Mutating a minibinder against an insect aralkylamine N-acetyltransferase

A proline, the second of a consecutive pair in a loop, was the landmark of this site on aralkylamine N-acetyltransferase from Neoptera. Nearby lay a glycine-rich loop and a helix bearing an arginine. Every structure and binding effect described here was computed, not measured.

Target sequence: MQNSNLNKVRLVTITSEYYDDVIEHLRRTFFADEPLNKATNLTRPGLGHPLLEKHSFSTLRDSVSVMAITSDGEIAGVALNGILYGHCDIKHSMDKLNDVTDENFKKIFKLLYEENLKINLFKQFEVDKIFEIRILSVDSKFRGQGLAKKLMNESENIAIENGFQVMKTDATGAFSQRVSQNLGFVTEREIKYIDYLDDQGEPIFIVDPPHDKLKIMYKLLN

Starting binder: MVKLVIEVGDDHIEVELKGDILKIKVNGKELELKIDLSKLVIVQIDIKELLGEPGDPKDLYVYVYKDKVVVAVPDDEIEEYKQFEVPKSDASQ

Here is the predicted structure of the unmutated complex.
């Protein structure tokens, strides 16, 4: 017998009156559970993190993010999506890390930006904007309904409606990699965490199974 | 010798490590690998491909640590991975 709340989830674009509720959802879920955040003990469930929250608010302001919400107003899941307007946006983000004092936040985003700077999807596909799925989060009590897939599909619909030709995601864990692959995303670049080493030859991240690599993945929309 | 027997959904999985030979059996289909025990070894297996079945990939992961083996199996009913582990010292005999 299915839970009746599971049958009433709808997908909607996130507007500013929901931003605080979205952040609260992320505090309970993604901020602590994301494989690299977890590996560095960046935060714990419910606590939040000022730099993660600032990054999430900045992403929400691009106004292309989507949530799964119940009739009672409970957020079952989110896809926070941002827009990259050029390869230089990645370089600018990397440069801003110089001002960050939280070493664990810095290590995580340095990996993401460094690996992205080793490719250039803008040049490769001759596009001047890219739709980026930055956070994909489903509350555990709403799992089993394919919400991650539905959120990514709706994100794709939004990207198409807004004239994007390329989507991308940086998938840090096995589940997001599986969902993305099943939706037709292609791996452009990957790095195993055991191969991402400090000056002493030791892995910078010790990541729990089954999360063994970062994949930079893309999907062409035409 | 390490041996782990797992049931998740419709999948029956056996993982066996004897010396440097890793055997993985899924629903009667077997894969055998020689691995390097001096480092962490991670084996990723698409269950659908191993069984010759159509559909989206379904990845099984086997981590071989110096002191234990960990198997992560997708559970589609809850959309998460379940993990199973056995210490090498307890299961090697």
């Amino acid at each position: 017998m299915q839970n009746s709340n599971l049958n009433k989830v709808r997908l909607v674009t996130i507007t500013s009156e929901y931003y605080d509720d979205v952040i609260e959802h992320l505090r309970r879920t993604f901020f602590a559970d994301e494989p690299l955040n977890k590996a560095t003990n960046l935060t714990r469930p419910g606590l939040g993190h000022p730099l993660l929250e600032k990054h999430s608010f900045s992403t929400l302001r691009d106004s292309v993010s989507v949530m799964a919400i119940t009739s009672d107003g409970e957020i079952a899941g989110v896809a926070l999506n941002g827009i990259l307007y050029g390869h230089c946006d990645i370089k600018h983000s990397m440069d801003k890390l110089n001002d960050v004092t939280d070493e664990n936040f810095k290590k995580i985003f340095k990996l993401l930006y460094e690996e992205n700077l080793k490719i250039n999807l803008f040049k490769q596909f001759e596009v001047d904007k890219i739709f980026e799925i930055r956070i994909l989060s489903v509350d555990s009590k709403f799992r089993g309904q394919g919400l991650a897939k539905k959120l990514m599909n709706e994100s794709e619909n939004i990207a198409i409606e807004n004239g994007f030709q390329v989507m991308k995601t940086d998938a840090t864990g096995a589940f997001s990699q599986r969902v993305s692959q099943n939706l037709g995303f292609v791996t452009e670049r990957e790095i195993k965490y055991i191969d991402y080493l400090d000056d002493q030859g030791e892995p910078i991240f010790i990541v729990d199974p089954p999360h063994d690599k970062l994949k930079i993945m893309y999907k062409l929309l035409n | 010798m390490v041996k782990l027997v797992i049931e998740v959904g419709d999948d029956h999985i056996e993982v066996e490590l004897k010396g440097d030979i890793l055997k993985i059996k899924v629903n009667g289909k077997e894969l055998e690998l020689k691995i390097d025990l001096s480092k962490l070894v991670i084996v990723q297996i698409d269950i659908k491909e191993l069984l010759g079945e159509p559909g989206d990939p379904k990845d099984l992961y086997v981590y071989v640590y110096k002191d234990k083996v960990v198997v992560a199996v997708p559970d589609d009913e809850i959309e998460e991975y379940k993990q199973f582990e056995v210490p090498k010292s307890d299961a090697s005999q």

The binder had 93 residues and carried all the mutations; every residue numbered above 100 belongs to the target. Each variant was made from, and compared with, the best design so far, called the template.

The first variant changed glutamate 79 to glutamine. Glu79 lay against Arg143, Gly144 and Phe175 and hydrogen-bonded to the backbone of Gly144 and Gly146. Predicted affinity decreased sharply, and no reliable complex emerged. Backbone NH groups in such loops often cradle an anion, so a neutral amide was probably a poor substitute.

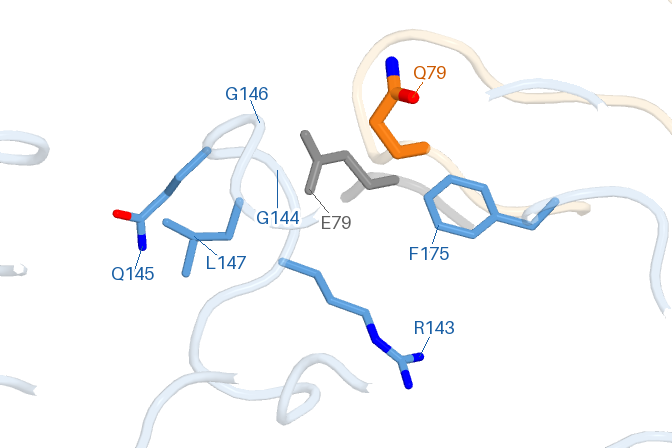
Glutamate 79 to glutamine beside Arg143 to Leu147 and Phe175, with the old side chain gray, the new one orange and target residues blue. Throughout, dashed lines are the polar contacts of just the one model drawn; a bond that most other predictions lack is treated as absent in the text.

Tyrosine 61, which rested on Ala174 and Pro210, was mutated to histidine. The modelled interface improved, and this became the template. His61 stayed against Pro210 and hydrogen-bonded to its backbone, while Asp59 and Pro74 picked up Arg178 and Leu40 reached Ile194. The smaller polar ring may have let the binder settle closer.

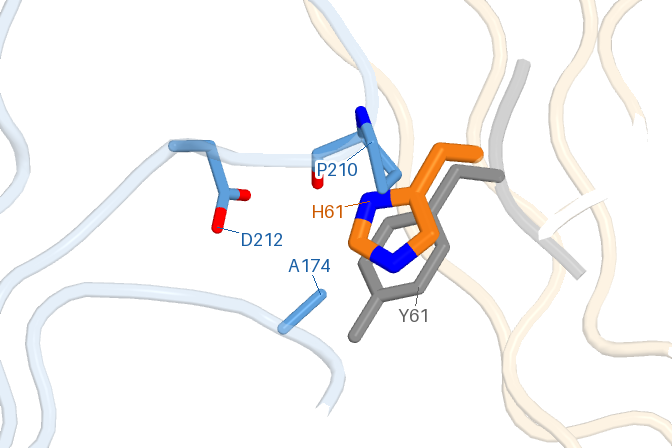
Tyrosine 61 to histidine, with Ala174, Pro210 and Asp212.

Next came histidine 61 to phenylalanine, tyrosine 63 to tryptophan and valine 70 to lysine. All three original residues touched Pro209 or Pro210, and His61 and Tyr63 also bonded to that loop's backbone. The predicted effect was strongly negative, with no dependable placement of the binder. Lost hydrogen bonds or a charge against Pro209 could have been responsible.

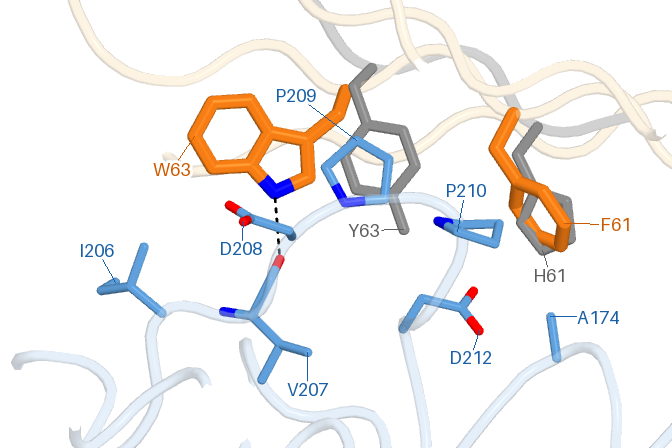
Tyrosine 63 to tryptophan and histidine 61 to phenylalanine, near Ala174, Pro209, Pro210 and Asp212.

Alanine 72, in contact with Pro210, was changed to valine. This was a far poorer predicted binder, lacking a trustworthy pose. In this template there may have been no room for two more methyl groups.

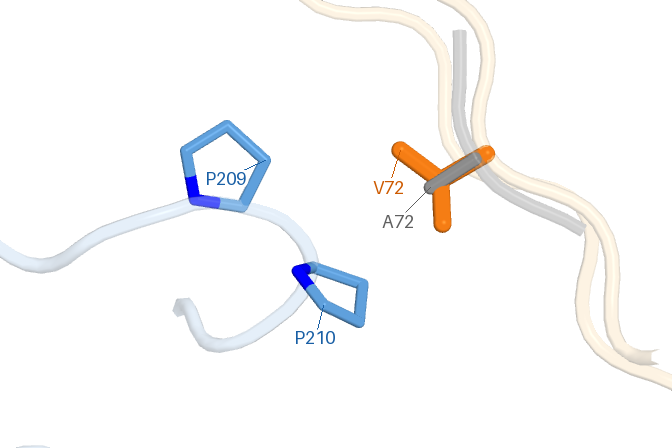
Alanine 72 to valine, facing Pro209 and Pro210.

Proline 74 to phenylalanine replaced a residue lying against Arg178. Predicted affinity was essentially unchanged, and the template stayed. Phe74 covered both Phe175 and Arg178, and Gln44 bonded to Asp212, but losses at Pro57, Glu79 and Gln83 may have offset these gains.

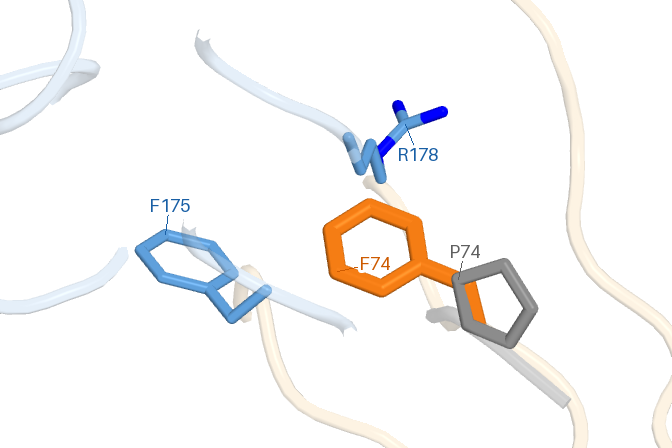
Proline 74 to phenylalanine, with Phe175 and Arg178.

Another variant combined aspartate 59 to proline, tyrosine 63 to tryptophan and glutamine 83 to histidine. Asp59 had a salt bridge to Arg178, while Tyr63 and Gln83 leaned on the proline loop and bonded to its backbone. Predicted affinity increased, and all three were carried forward. Trp63 spanned Pro209 through Asp212, Pro59 rested on Arg178, and His83 kept the bond to Pro209 while touching Pro210; Tyr65 also met Pro209. Broad aromatic faces suit proline rings, although no mutation could be credited individually.

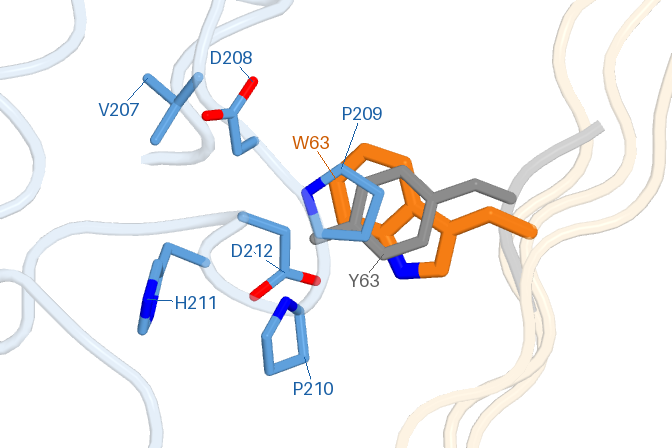
Tyrosine 63 to tryptophan along Val207 to Asp212.

Glutamine 44 to asparagine was then combined with alanine 72 to valine and proline 74 to phenylalanine. Gln44 had no stable partner, Ala72 touched Pro210, and Pro74 touched Arg178. The predicted effect was positive, making this the template. Asn44 bonded to Asp212, Val72 met both prolines, and Phe74 met Phe175 and Arg178. Glu79 and Tyr81 gained bonds to the backbone of Gln145 and Ala174, respectively. Valine had been damaging alone in an earlier template, so its fit apparently depended on its neighbours.

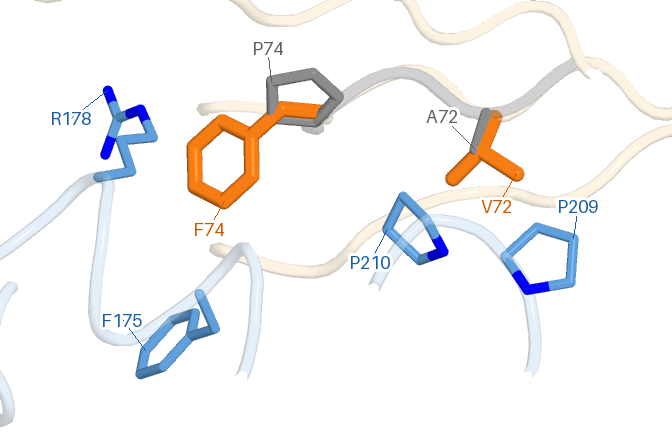
Proline 74 to phenylalanine and alanine 72 to valine, with Phe175, Arg178, Pro209 and Pro210.

Tyrosine 65, a loop residue against Pro209, was mutated to aspartate. The modelled interface deteriorated. Asp65 found no lasting partner, presumably because a short carboxylate could not replace a ring beside proline.

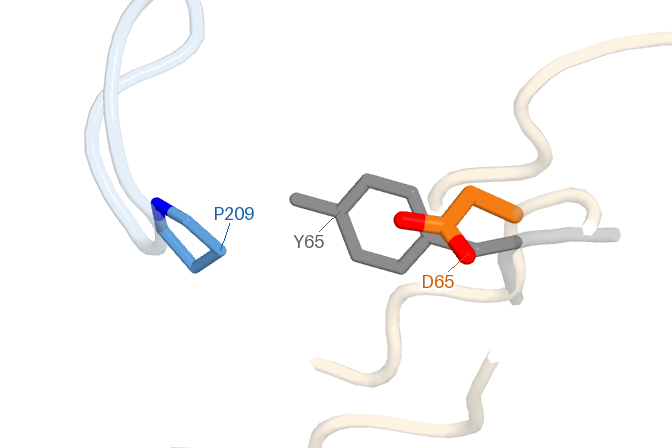
Tyrosine 65 to aspartate near Pro209.

Aspartate 56 to leucine, phenylalanine 74 to methionine and glutamate 79 to glutamine were tested together. Asp56 touched Asn182, Phe74 covered Phe175 and Arg178, and Glu79 bonded to the backbone of Gly144 through Gly146. Predicted affinity decreased steeply, and the binder could not be placed with confidence. Gln79 may have sufficed, given its earlier effect alone.

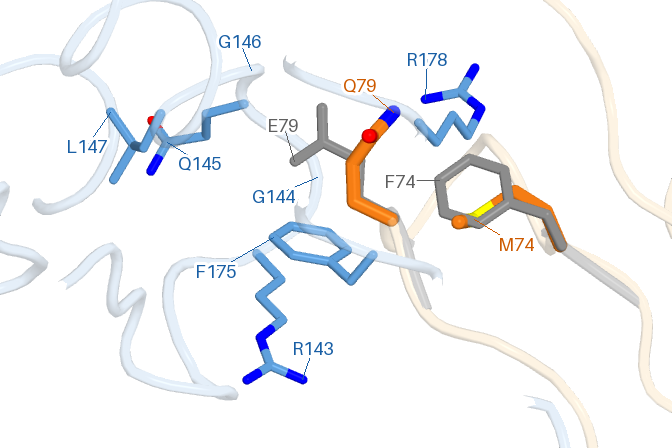
Glutamate 79 to glutamine and phenylalanine 74 to methionine, overlaid on the earlier design's pose, with Arg143 to Leu147, Phe175 and Arg178.

Proline 57 to aspartate altered a loop residue that hydrogen-bonded to Arg178 through its backbone. The result was a better predicted binder and the new template. Asp57 retained that bond, added a salt bridge to Arg178, and bonded to Asn182 through both backbone and side chain. A carboxylate plausibly suited these donors, and replacing proline also freed a backbone NH.

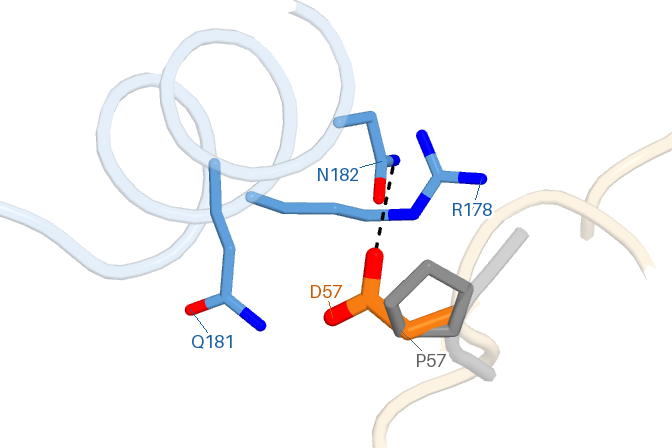
Proline 57 to aspartate, with Arg178, Gln181 and Asn182.

Glutamate 80, which lay along Arg143 in a salt bridge, was changed to asparagine. The modelled interface deteriorated badly. Asn80 left Arg143 and only grazed Arg178, and contacts shifted elsewhere, including loss of a salt bridge between Asp56 and Lys149. Glutamate's charge and reach had probably helped set the binder's position.

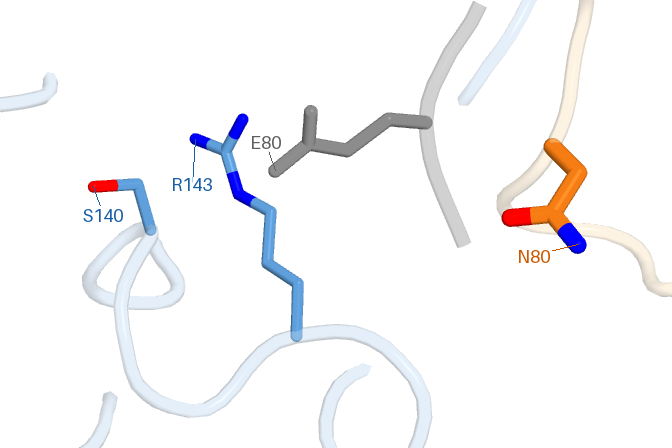
Glutamate 80 to asparagine, beside Ser140 and Arg143.

Aspartate 56 to asparagine changed the residue that paired with Lys149 and touched Asn182. The predicted effect was negative. Asn56 still met Asn182, but the salt bridge disappeared, as did the backbone bond from Asp57 to Asn182. With shape nearly conserved, charge was the likely difference.

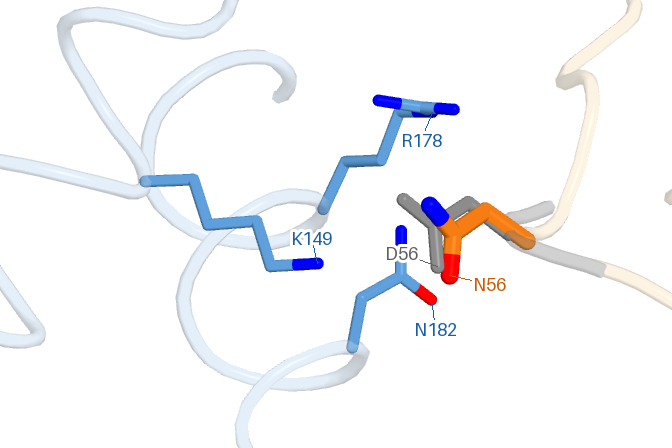
Aspartate 56 to asparagine, with Lys149, Arg178 and Asn182.

Isoleucine 42, by now only brushing Asp212, was mutated to threonine. Predicted affinity decreased. Thr42 touched Asp212 just as lightly, so the contacts offered no explanation.

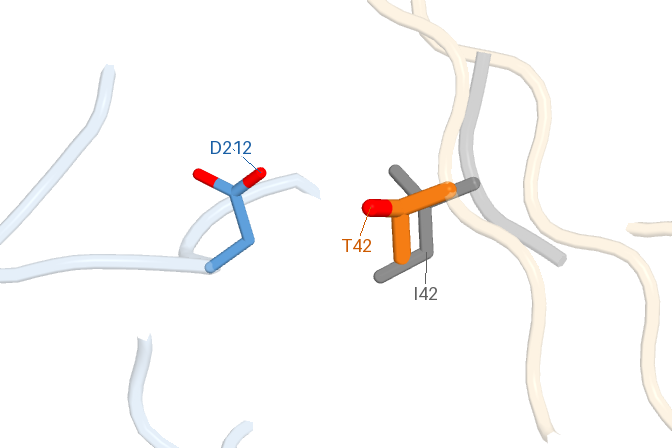
Isoleucine 42 to threonine near Asp212.

Tyrosine 65, marginally in contact with Pro209 in this template, was changed to lysine. This made a poorer predicted binder. Lys65 held no consistent contact, and since both charges had now fared worse, even a glancing ring seemed preferable here.

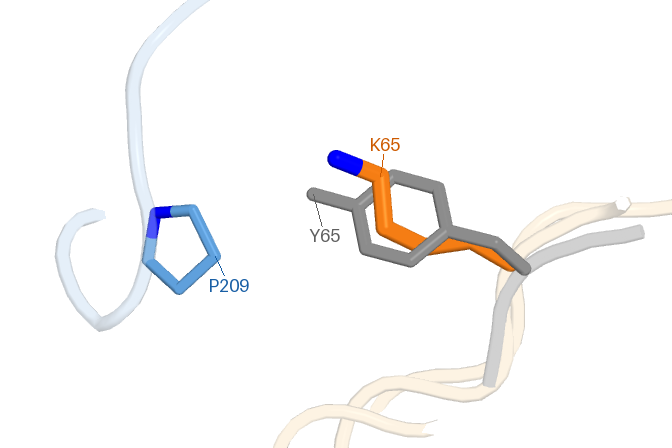
Tyrosine 65 to lysine near Pro209.

Isoleucine 78 to lysine, glutamate 79 to leucine and tyrosine 81 to valine came together. Ile78 skimmed Arg143 and Gly144, Glu79 held the glycine-rich loop, and Tyr81 lay on Ala174, Phe175 and Pro210, bonding to the Ala174 backbone. The predicted effect was severely negative, leaving no credible complex. Neither leucine nor valine could supply those side-chain hydrogen bonds, a likely contributor.

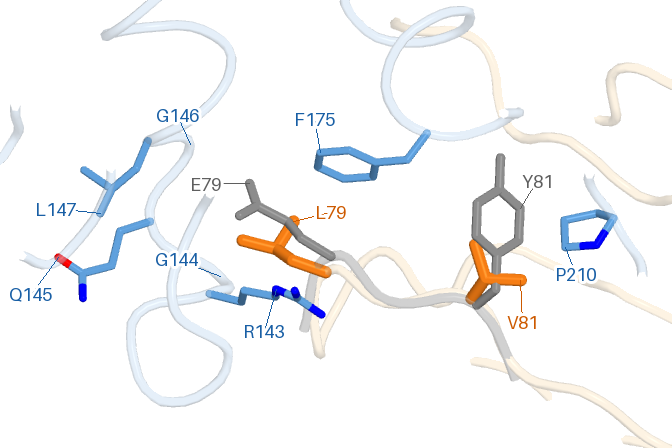
Glutamate 79 to leucine and tyrosine 81 to valine, superposed on the earlier design's pose, with Arg143 to Leu147, Phe175 and Pro210.

Valine 70 to phenylalanine was joined with glutamate 79 to valine and glutamate 80 to alanine. Val70 touched Pro209, and the glutamates engaged Arg143 through Gly146. Predicted affinity decreased greatly, and the binding geometry was uncertain. Losing both carboxylates probably explained it, leaving the effect of Phe70 unknown.

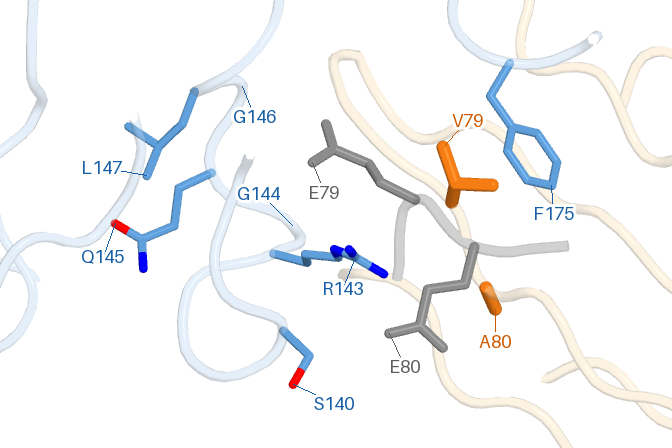
Glutamate 79 to valine and glutamate 80 to alanine, with Ser140, Arg143 to Leu147 and Phe175.

Histidine 61 to arginine, tyrosine 65 to phenylalanine and phenylalanine 74 to aspartate altered residues that respectively touched Pro210, grazed Pro209, and covered Phe175 and Arg178. This was a much poorer predicted binder, with no convincing pose. Charges against Pro210 and Phe175 may have been costly, though the mutations were not separated.

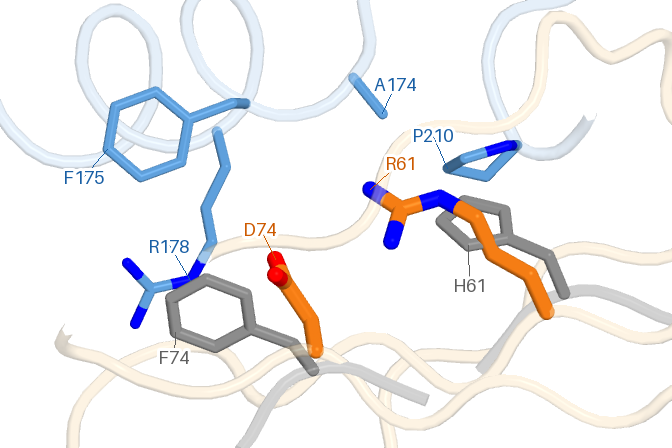
Phenylalanine 74 to aspartate and histidine 61 to arginine, laid onto the earlier design's pose, with Ala174, Phe175, Arg178 and Pro210.

Aspartate 56, the partner of Lys149 and Asn182, was also mutated to serine. The modelled interface deteriorated substantially. Ser56 lacked the salt bridge and scarcely reached Asn182, while Asp57 lost its backbone bond to Asn182 and Glu79 its bond to Gln145. Serine gave up size as well as charge, which may explain why it cost more than asparagine.

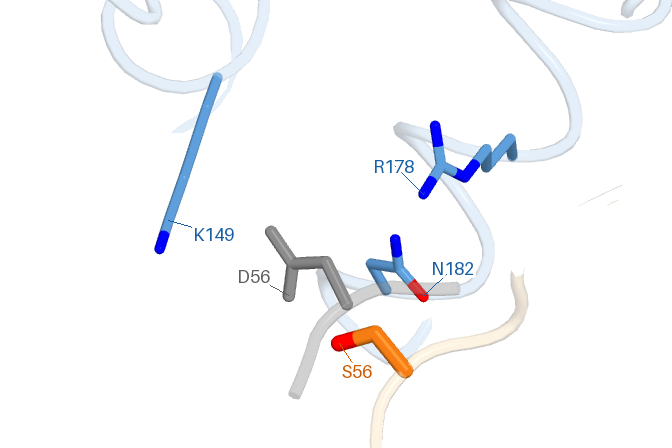
Aspartate 56 to serine, with Lys149, Arg178 and Asn182.

The best design overall was therefore the template that introduced Asp57 and already carried Asn44, Pro59, His61, Trp63, Val72, Phe74 and His83. It was a far better predicted binder than the start, with a confidently modelled interface.

Final binder: MVKLVIEVGDDHIEVELKGDILKIKVNGKELELKIDLSKLVIVNIDIKELLGEPGDDKPLHVWVYKDKVVVVVFDDEIEEYKHFEVPKSDASQ

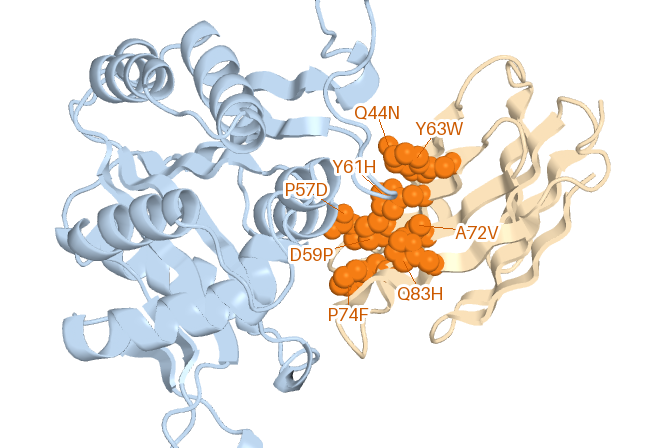
The final complex, with the target pale blue, the binder pale orange and side chains that differ from the start as orange spheres.

The predictions favored carboxylates at the binder's polar contacts: Glu79 for the Gly144 to Gly146 backbone, Glu80 for Arg143, Asp56 for Lys149, and Asp57 for Arg178 and Asn182. Around Pro209 and Pro210 they favored rings and compact hydrophobic residues, namely His61, Trp63, Tyr81, Val70 and Val72, with Phe74 over Phe175 and Arg178 and Asn44 at Asp212. Several of these were supported only in combination, and Val72 depended on context. The predictions argued against neutralizing positions 56, 79 or 80, putting charge at 65, or exchanging Ile42 for threonine, and less directly against charges facing the prolines or Phe175.